The target is the DUF1499 domain-containing protein from a Gammaproteobacteria bacterium.

Target sequence: MTPCPASPNCVSSMATDTKHRVEPYMLAEAAEDSKGTESSWAKITTIVAALPRSKIVEQKAGYLHVEISSLIFRFVDHLELAAEAGTQRVDVRSASTLGYSDLGVNRKRVEMLRAQFKDAGLLQ

Starting nanobody, the first baseline, with residues numbered sequentially along the chain: DVQLVESGGGLVQPGGSLRLSCAASGRITENTTFGWFRQAPGKEREFVVAISWSGATLDAVSLEGRFTISRDNAKNTVYLQINSLRPEDTAVYYCASVDVPDDDVFTGPLPEIYWGQGTLVTVSS

Predicted structure:
Amino acid sequence: MTPCPASPNCVSSMATDTKHRVEPYMLAEAAEDSKGTESSWAKITTIVAALPRSKIVEQKAGYLHVEISSLIFRFVDHLELAAEAGTQRVDVRSASTLGYSDLGVNRKRVEMLRAQFKDAGLLQ
Amino acid sequence: DVQLVESGGGLVQPGGSLRLSCAASGRITENTTFGWFRQAPGKEREFVVAISWSGATLDAVSLEGRFTISRDNAKNTVYLQINSLRPEDTAVYYCASVDVPDDDVFTGPLPEIYWGQGTLVTVSS
């Protein structure tokens, strides 16, 4: 995942500064494949792909990138999730393509997803 | 429906400043976000800056802080202050509005974007 730029319209679990930092999603089970049923990673990707106005632009083992069309003048935001097999850590980045400020939508999106993942029993 | 009328355009020298106004009428709510776009000759319309009802702003990174949006909710008027004007800022400037409900849960039809007729800003030496 690309680091956040200086502008506040990006949040990342890999950032070290408080302006850009969000916590990673910490899974109850490791993100590697499940034994015969849908894995935690697969459930996470299903939830993310169901977000309003989302479009998967890249998906590969342990990585998901969606574009989300904003109601704010149809701007496109980017949401990326990355998990390393055998770990309980899912890194996340949510960023706007345009603007300096994002009206807080990227942080709100990351935290709304945290609540959804928790409600689905996926997080510690 | 929303009607938007821009004013304040004109001819300015490089390095100068200009303030544009946008008078808004019709259905203006707490969900209404206003923005300024511009279209230079031969180019596509591009985003400049936006402001929510609460006063939170979103601006294009390439503008280097030279553009400041504000709104007077009592007058339903939106302003664009343009500083340190350059010839490349020459364009027709458009005011726009869109209702932005809670984006997290909204699955209805995309809200309509309303546009003004534009006001011309010309920057020449």
């Amino acid at each position: 995942m690309t680091p956040c730029p200086a502008s506040p319209n990006c949040v990342s679990s890999m950032a070290t500064d408080t302006k850009h930092r969000v916590e990673p999603y910490m899974l109850a089970e490791a993100a590697e494949d499940s034994k015969g049923t849908e894995s935690s990673w697969a459930k996470i990707t299903t939830i993310v792909a169901a977000l309003p106005r989302s479009k998967i632009v890249e998906q590969k083992a342990g990585y998901l990138h969606v574009e989300i069309s904003s109601l704010i003048f149809r701007f496109v935001d980017h949401l990326e999730l990355a998990a390393e097999a055998g770990t309980q850590r899912v890194d996340v980045r949510s960023a706007s393509t345009l603007g300096y400020s994002d009206l807080g939508v990227n942080r709100k999106r990351v935290e709304m997803l945290r609540a959804q993942f928790k409600d689905a029993g996926l997080l510690q | 429906d929303v009607q938007l009328v821009e004013s304040g355009g004109g001819l300015v020298q490089p390095g100068g400043s200009l303030r544009l106004s946008c008078a808004a009428s019709g259905r203006i709510t707490e969900n209404t976000t206003f923005g300024w776009f511009r279209q230079a000759p031969g180019k596509e319309r591009e985003f400049v800056v936006a402001i929510s009802w609460s006063g939170a702003t979103l601006d294009a990174v390439s503008l280097e802080g030279r553009f400041t949006i504000s709104r007077d909710n009592a007058k339903n008027t939106v302003y664009l202050q343009i500083n340190s004007l350059r010839p490349e800022d020459t364009a027709v400037y458009y005011c726009a509005s869109v209702d932005v409900p809670d984006d997290d849960v909204f699955t209805g039809p995309l809200p309509e974007i309303y546009w003004g007729q534009g006001t011309l800003v010309t920057v020449s030496s």

Every structure and every effect on binding described here is computed by a model, not measured in an experiment.

## Variant 1: positions 56, 105 and 106

Q: Three mutations arrive together: serine in place of Ala56, isoleucine in place of Val105 and leucine in place of Phe106. In the binder, Ala56 only grazes the target's Leu103, Val105 has no steady contact, and Phe106 rests on the target's Leu71 while its backbone hydrogen-bonds to the target's Arg53. Is binding better after these changes, or not?

A: Better, yes, by prediction. Ile105 now lies against the target's Val105, Lys108 and Arg109, and its backbone bonds to Arg53. Leu106 moves onto the target's Leu51, Met112, Leu113 and Gln116. Ser56 still makes only slight contact. A likely reason is the greasy surface that 105 and 106 now cover between them, though the three mutations are not separated. All three carry forward into the new baseline.

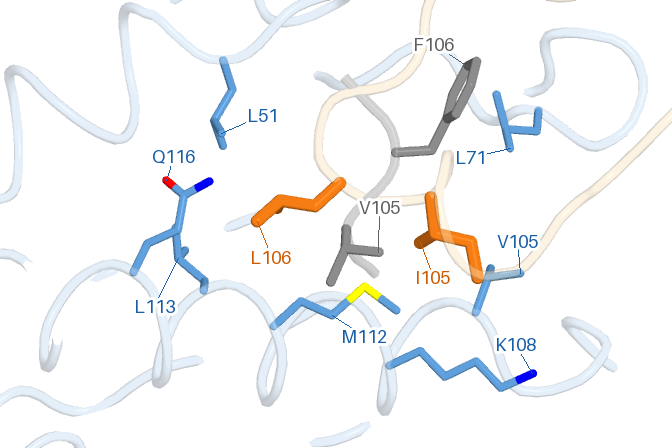
Leucine in place of Phe106 and isoleucine in place of Val105, new side chains orange and old ones gray, near the target's Leu51, Leu71, Val105, Lys108, Met112, Leu113 and Gln116 in blue. In every panel, a dashed line is a polar contact in that particular model; the description keeps to bonds found in a majority of the models.

## Variant 2: positions 50, 56 and 57

Q: Next come tyrosine in place of Ala50, glycine in place of Ser56 and glycine in place of Thr57. All three old residues have only marginal contact: Ala50 with the target's Phe73, Ser56 with Leu103, Thr57 with Ser101 and Leu103. What is the verdict?

A: Neutral: predicted binding is about the same. Tyr50 packs against the target's Ile72 and Phe75, and its side chain hydrogen-bonds to the backbone of Ser101. The glycines touch nothing steadily, and elsewhere binder Asp104 loses its backbone bond to the target's Arg53. Perhaps the gains and losses cancel. The baseline stays as it was.

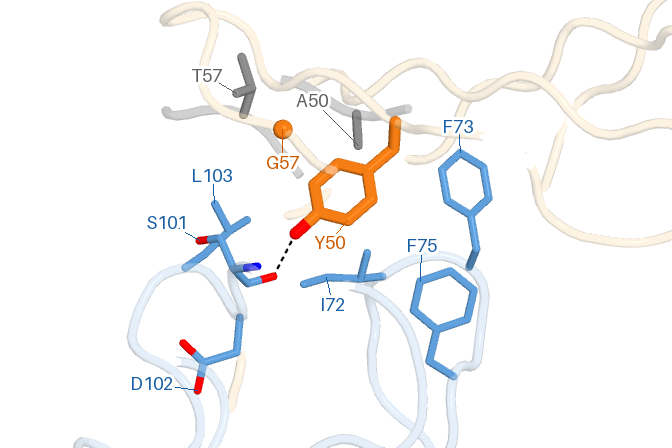
Tyrosine in place of Ala50 and glycine in place of Thr57, near the target's Ile72, Phe73, Phe75, Ser101, Asp102 and Leu103.

## Variant 3: positions 57, 97 and 105

Q: Now histidine in place of Thr57, valine in place of Ser97 and tyrosine in place of Ile105. Thr57 and Ser97 are peripheral, the latter brushing the target's Phe73. Ile105 is busier, packed on the target's Val105, Lys108 and Arg109, with a backbone bond to Arg53. What's the binding verdict?

A: Unfavorable: much weaker predicted binding. The model finds no placement it trusts, so there are no new contacts to read. Tyrosine is bulkier than isoleucine and may fit poorly at 105, but the mutations come as a set. None is kept.

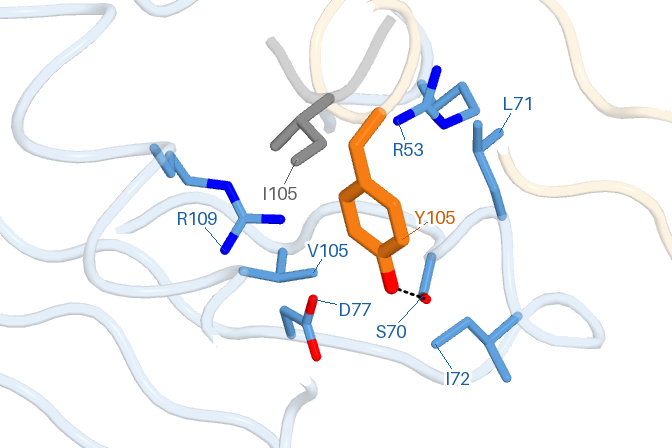
Tyrosine in place of Ile105, near the target's Arg53, Ser70, Leu71, Ile72, Asp77, Val105 and Arg109.

## Variant 4: positions 58 and 113

Q: Tyrosine replaces Leu58, which packs on the target's Ser101 and Asp102, and glutamine replaces Ile113, which packs on the target's Phe73 and Arg74. Relative to the baseline, is this pair expected to raise predicted binding to the target, or to reduce it?

A: Reduce it, most likely, and by a lot. The predicted pose is too uncertain to show what either new side chain touches. Glutamine puts a polar group where a greasy one met an aromatic ring, which may be part of the trouble. The baseline is unchanged.

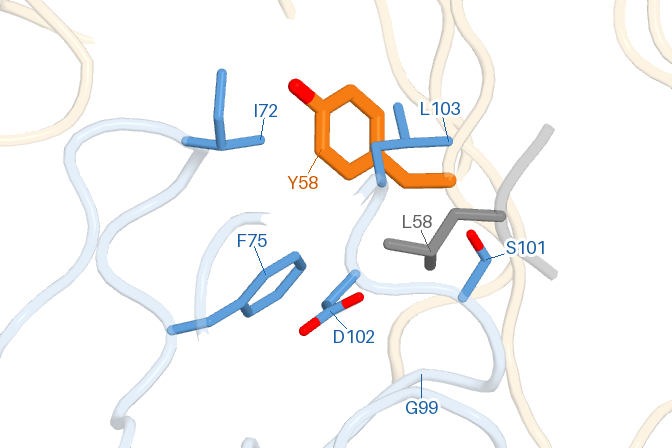
Tyrosine in place of Leu58, near the target's Ile72, Phe75, Gly99, Ser101, Asp102 and Leu103.

## Variant 5: positions 107 and 110

Q: Two prolines go into the long CDR3 loop, one in place of Thr107, which packs on the target's Pro52, and one in place of Leu110, which packs on the target's Arg53, Ser69 and Arg74. Is binding better with them, or not?

A: Not. It's far worse, by prediction, and the binding mode is no longer clear. Proline stiffens a backbone, and this loop may need its flexibility to reach the target. Both mutations are dropped.

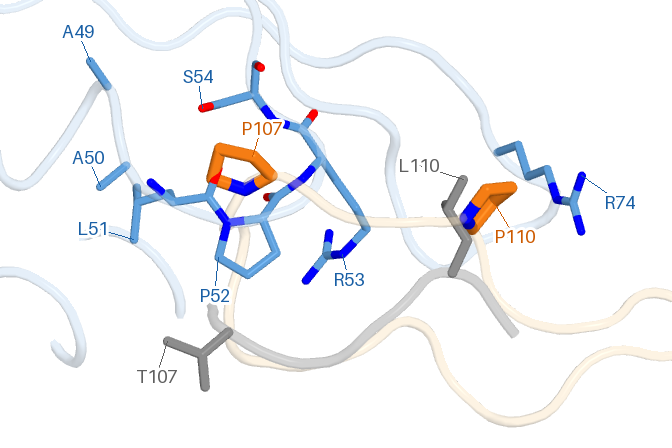
Proline in place of Leu110 and of Thr107, laid onto the earlier pose, near the target's Ala49, Ala50, Leu51, Pro52, Arg53, Ser54 and Arg74.

## Variant 6: positions 105, 106 and 109

Q: Leucine stands in place of Ile105, threonine in place of Leu106 and aspartate in place of Pro109. Ile105 covers the target's Val105, Lys108 and Arg109; Leu106 covers Leu51, Met112, Leu113 and Gln116; Pro109 just brushes Arg53 and Leu71. Verdict?

A: Detrimental, and strongly so in the prediction. No reliable new contacts emerge. Threonine is smaller and more polar than leucine, a plausible handicap against the target's Leu51, Met112 and Leu113, though the other two mutations could share the blame. The baseline holds.

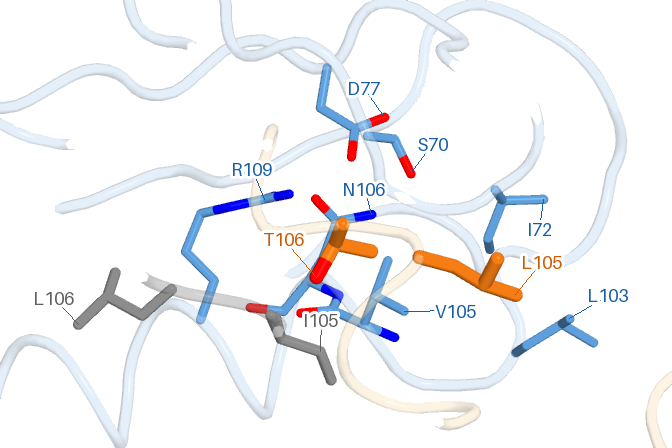
Leucine in place of Ile105 and threonine in place of Leu106, laid onto the earlier pose, near the target's Ser70, Ile72, Asp77, Leu103, Val105, Asn106 and Arg109.

## Variant 7: positions 98, 102 and 106

Q: Alanine replaces Val98, which packs on the target's Phe73. Glutamate replaces Asp102, which forms a salt bridge with the target's Lys108. Phenylalanine replaces Leu106 on its patch of Leu51, Met112, Leu113 and Gln116. What's the binding verdict?

A: Unfavorable: far weaker binding is predicted, with the interface left unresolved. Alanine offers Phe73 less greasy surface than valine, which may contribute. Glutamate keeps the negative charge, so charge alone doesn't rescue this set. Nothing carries forward.

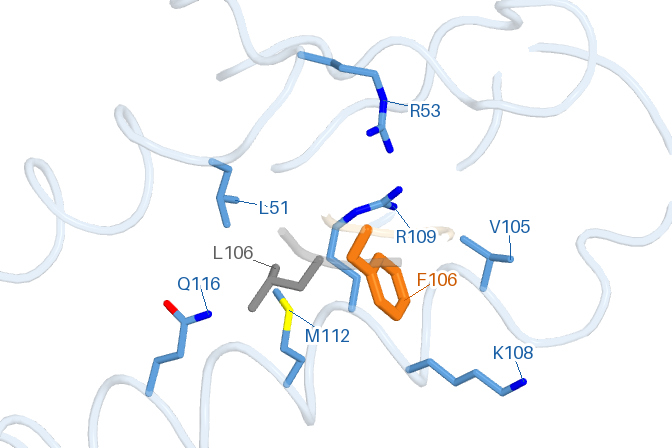
Phenylalanine in place of Leu106, near the target's Leu51, Arg53, Val105, Lys108, Arg109, Met112 and Gln116.

## Variant 8: positions 33 and 34

Q: In CDR1, glutamate takes the place of Thr33, which lightly touches the target's Phe73 and Leu103, and valine that of Phe34, which lightly touches Phe73. Is the pair expected to raise predicted binding, or to reduce it?

A: Reduce it, most likely, and sharply. The model cannot settle how the variant sits. Glutamate brings a charge beside two greasy target residues, a likely cost, though valine's part is not isolated. The baseline remains.

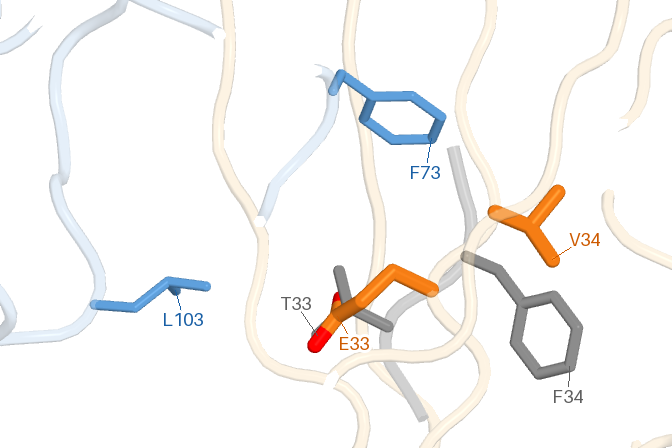
Glutamate in place of Thr33 and valine in place of Phe34, near the target's Phe73 and Leu103.

## Variant 9: positions 56, 102 and 105

Q: Alanine returns in place of Ser56, a residue at the edge of the target's Leu103. Glutamate replaces Asp102, the salt-bridge partner of the target's Lys108, and threonine replaces Ile105, packed on the target's Val105, Lys108 and Arg109. Is binding better, or not?

A: Not. It's much worse, as predicted, and the new contacts can't be trusted. Threonine is smaller and more polar than isoleucine, so it may cover the target's Val105 less well. With three mutations at once, that stays a guess, and all are set aside.

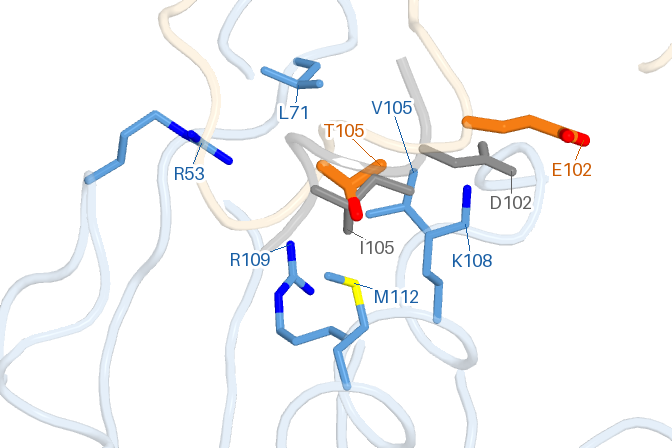
Threonine in place of Ile105 and glutamate in place of Asp102, near the target's Arg53, Leu71, Val105, Lys108, Arg109 and Met112.

## Variant 10: positions 31 and 103

Q: Tyrosine replaces Asn31 and alanine replaces Asp103. Neither old residue has a steady contact with the target. What is the verdict?

A: Beneficial, by a large predicted margin. Yet neither Tyr31 nor Ala103 touches the target steadily either. The changes are elsewhere: binder Asp104 now packs on the target's Leu71, Pro109 gains a backbone bond to Arg53, and Pro111 packs on Arg74, while a few contacts vanish, such as Thr107 on Pro52. These shifts don't fully explain so large an effect, nor show which mutation matters. Both join the baseline.

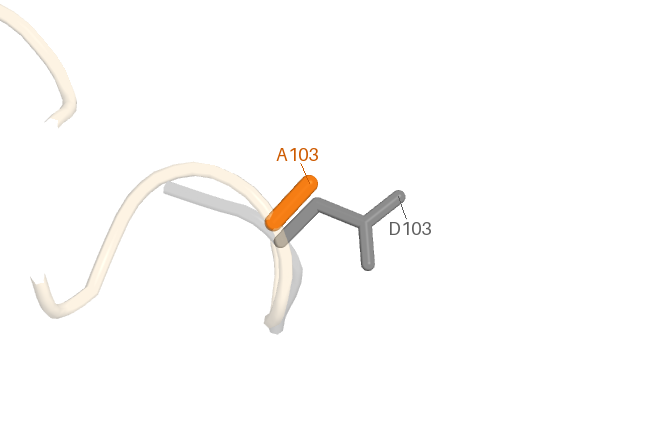
Alanine in place of Asp103, with no target residue close enough to be drawn.

## Variant 11: positions 33, 34 and 104

Q: Arginine replaces Thr33 and leucine replaces Phe34, both old residues lying at the margin near the target's Phe73. Asparagine replaces Asp104, which packs on the target's Leu71 and bonds through its backbone to Arg53. What's the binding verdict?

A: Unfavorable: much weaker predicted binding, with no dependable pose. Arginine, like glutamate before it, sets a charge beside the target's Phe73 and Leu103, a plausible penalty. The other two mutations may matter as much. The baseline stands.

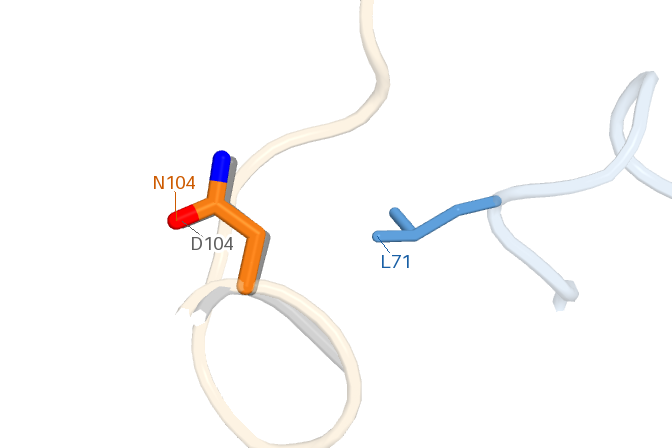
Asparagine in place of Asp104, near the target's Leu71.

## Variant 12: positions 96, 104 and 106

Q: Methionine replaces both Ala96, which packs on the target's Phe73, and Asp104, which meets Leu71 and Arg53. Tryptophan replaces Leu106, set against the target's Leu51, Met112 and Leu113. Is this set expected to raise predicted binding, or to reduce it?

A: Reduce it, most likely, by a large amount. Where the new side chains settle is unclear. All three are bigger than what they replace, and the interface may lack the room, though no single one can be blamed. None is retained.

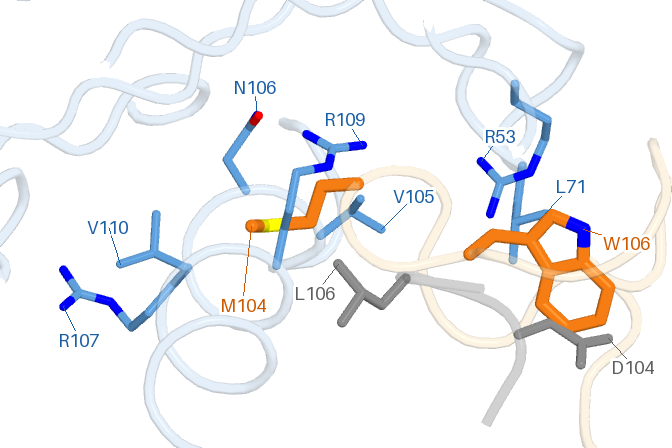
Tryptophan in place of Leu106 and methionine in place of Asp104, laid onto the earlier pose, near the target's Arg53, Leu71, Val105, Asn106, Arg107, Arg109 and Val110.

## Variant 13: positions 107 and 112

Q: Isoleucine replaces Thr107, now only grazing the target's Pro52 and Arg53, and aspartate replaces Glu112, which grazes Arg74. Is binding better, or not?

A: Not. It's far worse, by prediction. Here the model does show contacts: Ile107 packs on the target's Pro52 and Met112, while Asp112 touches nothing steadily. Nearby, binder Asp104 leaves Leu71 and Ile105 leaves Met112. The new greasy contact may come at its neighbors' expense, but the contacts don't account for the size of the drop. The baseline is kept.

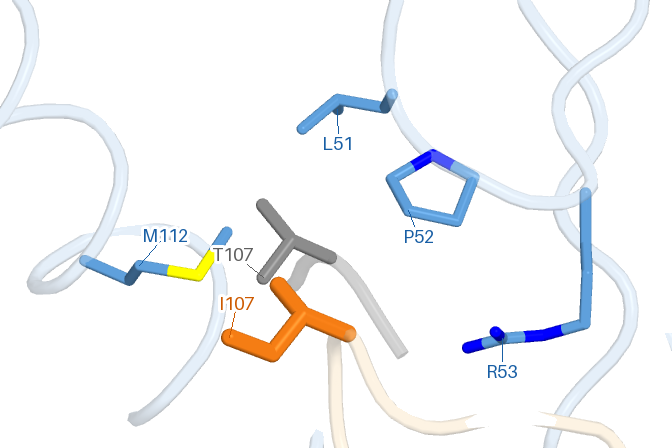
Isoleucine in place of Thr107, near the target's Leu51, Pro52, Arg53 and Met112.

## Variant 14: positions 106 and 111

Q: Phenylalanine again replaces Leu106, on the target's Leu51, Met112 and Leu113. Isoleucine replaces Pro111, which packs on the target's Leu71 and Arg74 and bonds to Arg74 through its backbone. Verdict?

A: Detrimental, heavily so in the prediction, and the pose is lost. Both mutations swap one greasy residue for another, so polarity is no explanation, and the contacts offer no other. Leu106 and Pro111 stay.

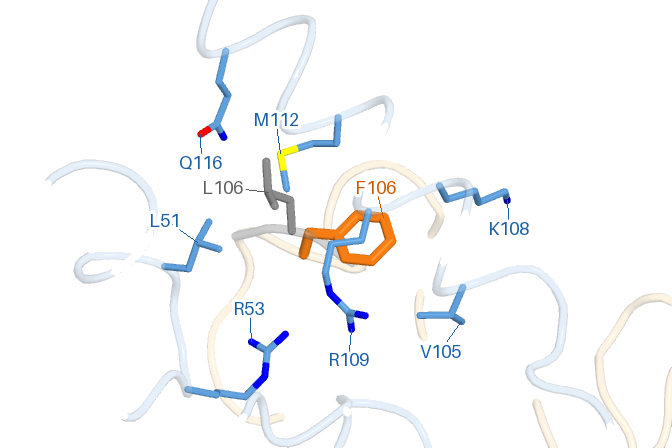
Phenylalanine in place of Leu106, near the target's Leu51, Arg53, Val105, Lys108, Arg109, Met112 and Gln116.

## Variant 15: positions 104 and 113

Q: Glutamate replaces Asp104, which packs on the target's Leu71 with a backbone bond to Arg53. Threonine replaces Ile113, which packs on Phe73 and Arg74. What's the binding verdict?

A: Unfavorable: much weaker binding is predicted. Glu104 only skims Leu71 and loses the bond to Arg53. Thr113 keeps Phe73 but lets go of Arg74. Threonine's smaller, more polar side chain may explain that second loss. Neither mutation is adopted.

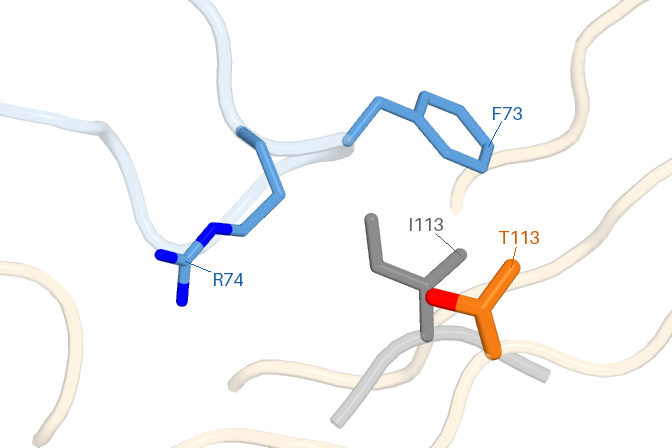
Threonine in place of Ile113, near the target's Phe73 and Arg74.

## Variant 16: positions 97, 108 and 111

Q: Valine replaces Ser97, at the fringe of the target's Phe73. Aspartate replaces Gly108, whose backbone bonds to the target's Arg53, and lysine replaces Pro111, which packs on Leu71 and Arg74. Is this set expected to raise predicted binding, or to reduce it?

A: Reduce it, most likely, and severely. No convincing arrangement appears. Lysine brings a positive charge toward the target's positive Arg74, a probable source of repulsion, though it is not tested alone. The baseline is untouched.

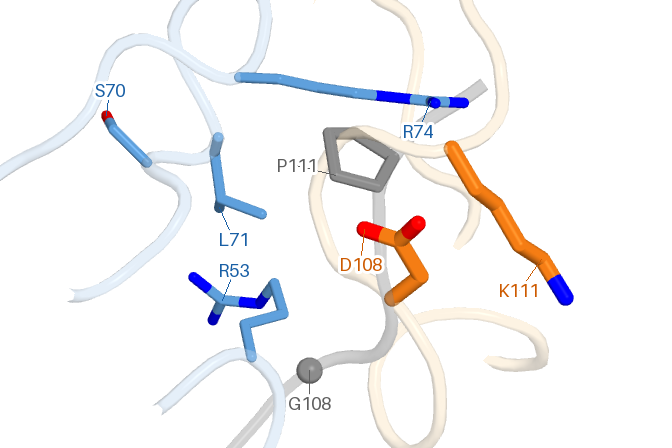
Lysine in place of Pro111 and aspartate in place of Gly108, laid onto the earlier pose, near the target's Arg53, Ser70, Leu71 and Arg74.

## Variant 17: positions 97, 106 and 108

Q: Glycine replaces Ser97, near the target's Phe73; arginine replaces Leu106, on Leu51, Met112 and Leu113; alanine replaces Gly108, bonded through its backbone to Arg53. Is binding better, or not?

A: Not. It's far worse, by prediction, with no firm contacts to inspect. Arginine carries a charge into a largely greasy patch, a likely cost, but the mutations are not separated. All three are discarded.

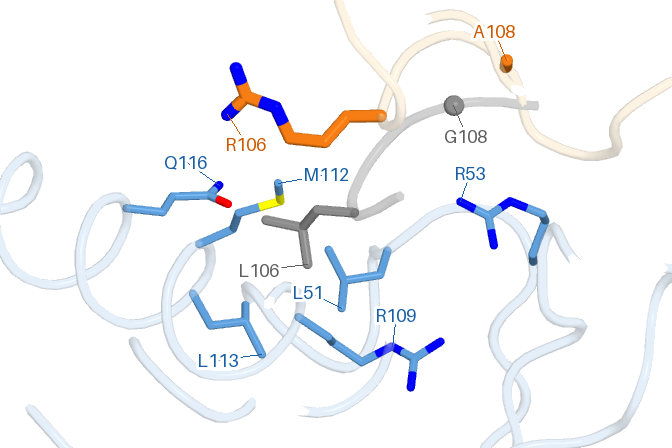
Arginine in place of Leu106 and alanine in place of Gly108, laid onto the earlier pose, near the target's Leu51, Arg53, Arg109, Met112, Leu113 and Gln116.

## The best design

The overall best is the baseline set by variant 10, carrying Tyr31, Ser56, Ile105, Leu106 and Ala103. It is predicted to bind far better than the starting nanobody, through an interface modelled with moderate confidence.

Best design: DVQLVESGGGLVQPGGSLRLSCAASGRITEYTTFGWFRQAPGKEREFVVAISWSGSTLDAVSLEGRFTISRDNAKNTVYLQINSLRPEDTAVYYCASVDVPDADILTGPLPEIYWGQGTLVTVSS

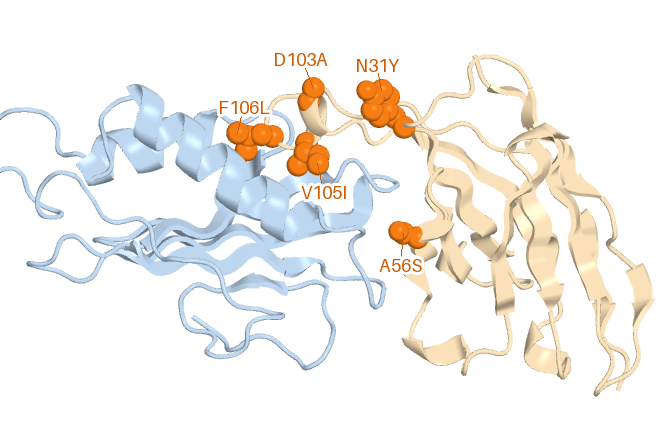
The whole complex, target pale blue and binder pale orange, with the side chains that differ from the start as orange spheres.

## What this target wants

Q: What do the predictions favor in a binder for this target?

A: Greasy side chains, first of all. Binder Phe37, Phe47, Leu58, Ala96, Val98, Val100 and Ile113 cover the target's Leu71, Ile72, Phe73 and Phe75. Leu106 sits on Leu51, Met112 and Leu113, and every replacement tried there from the improved baseline fares badly, always in company. Ile105 suits the target's Val105, Lys108 and Arg109 on the same evidence.

Acid has its place too: Asp102 pairs with the target's Lys108. The CDR3 backbone also matters, since residues 104, 105, 108 and 109 bond to Arg53 and Pro111 bonds to Arg74.

The predictions advise against charge at 33, polar residues at 113, proline at 107 or 110, and lysine at 111. Position 50 tolerates tyrosine. Since all these mutations were tested in groups, each lesson is a lead to test singly, not a rule.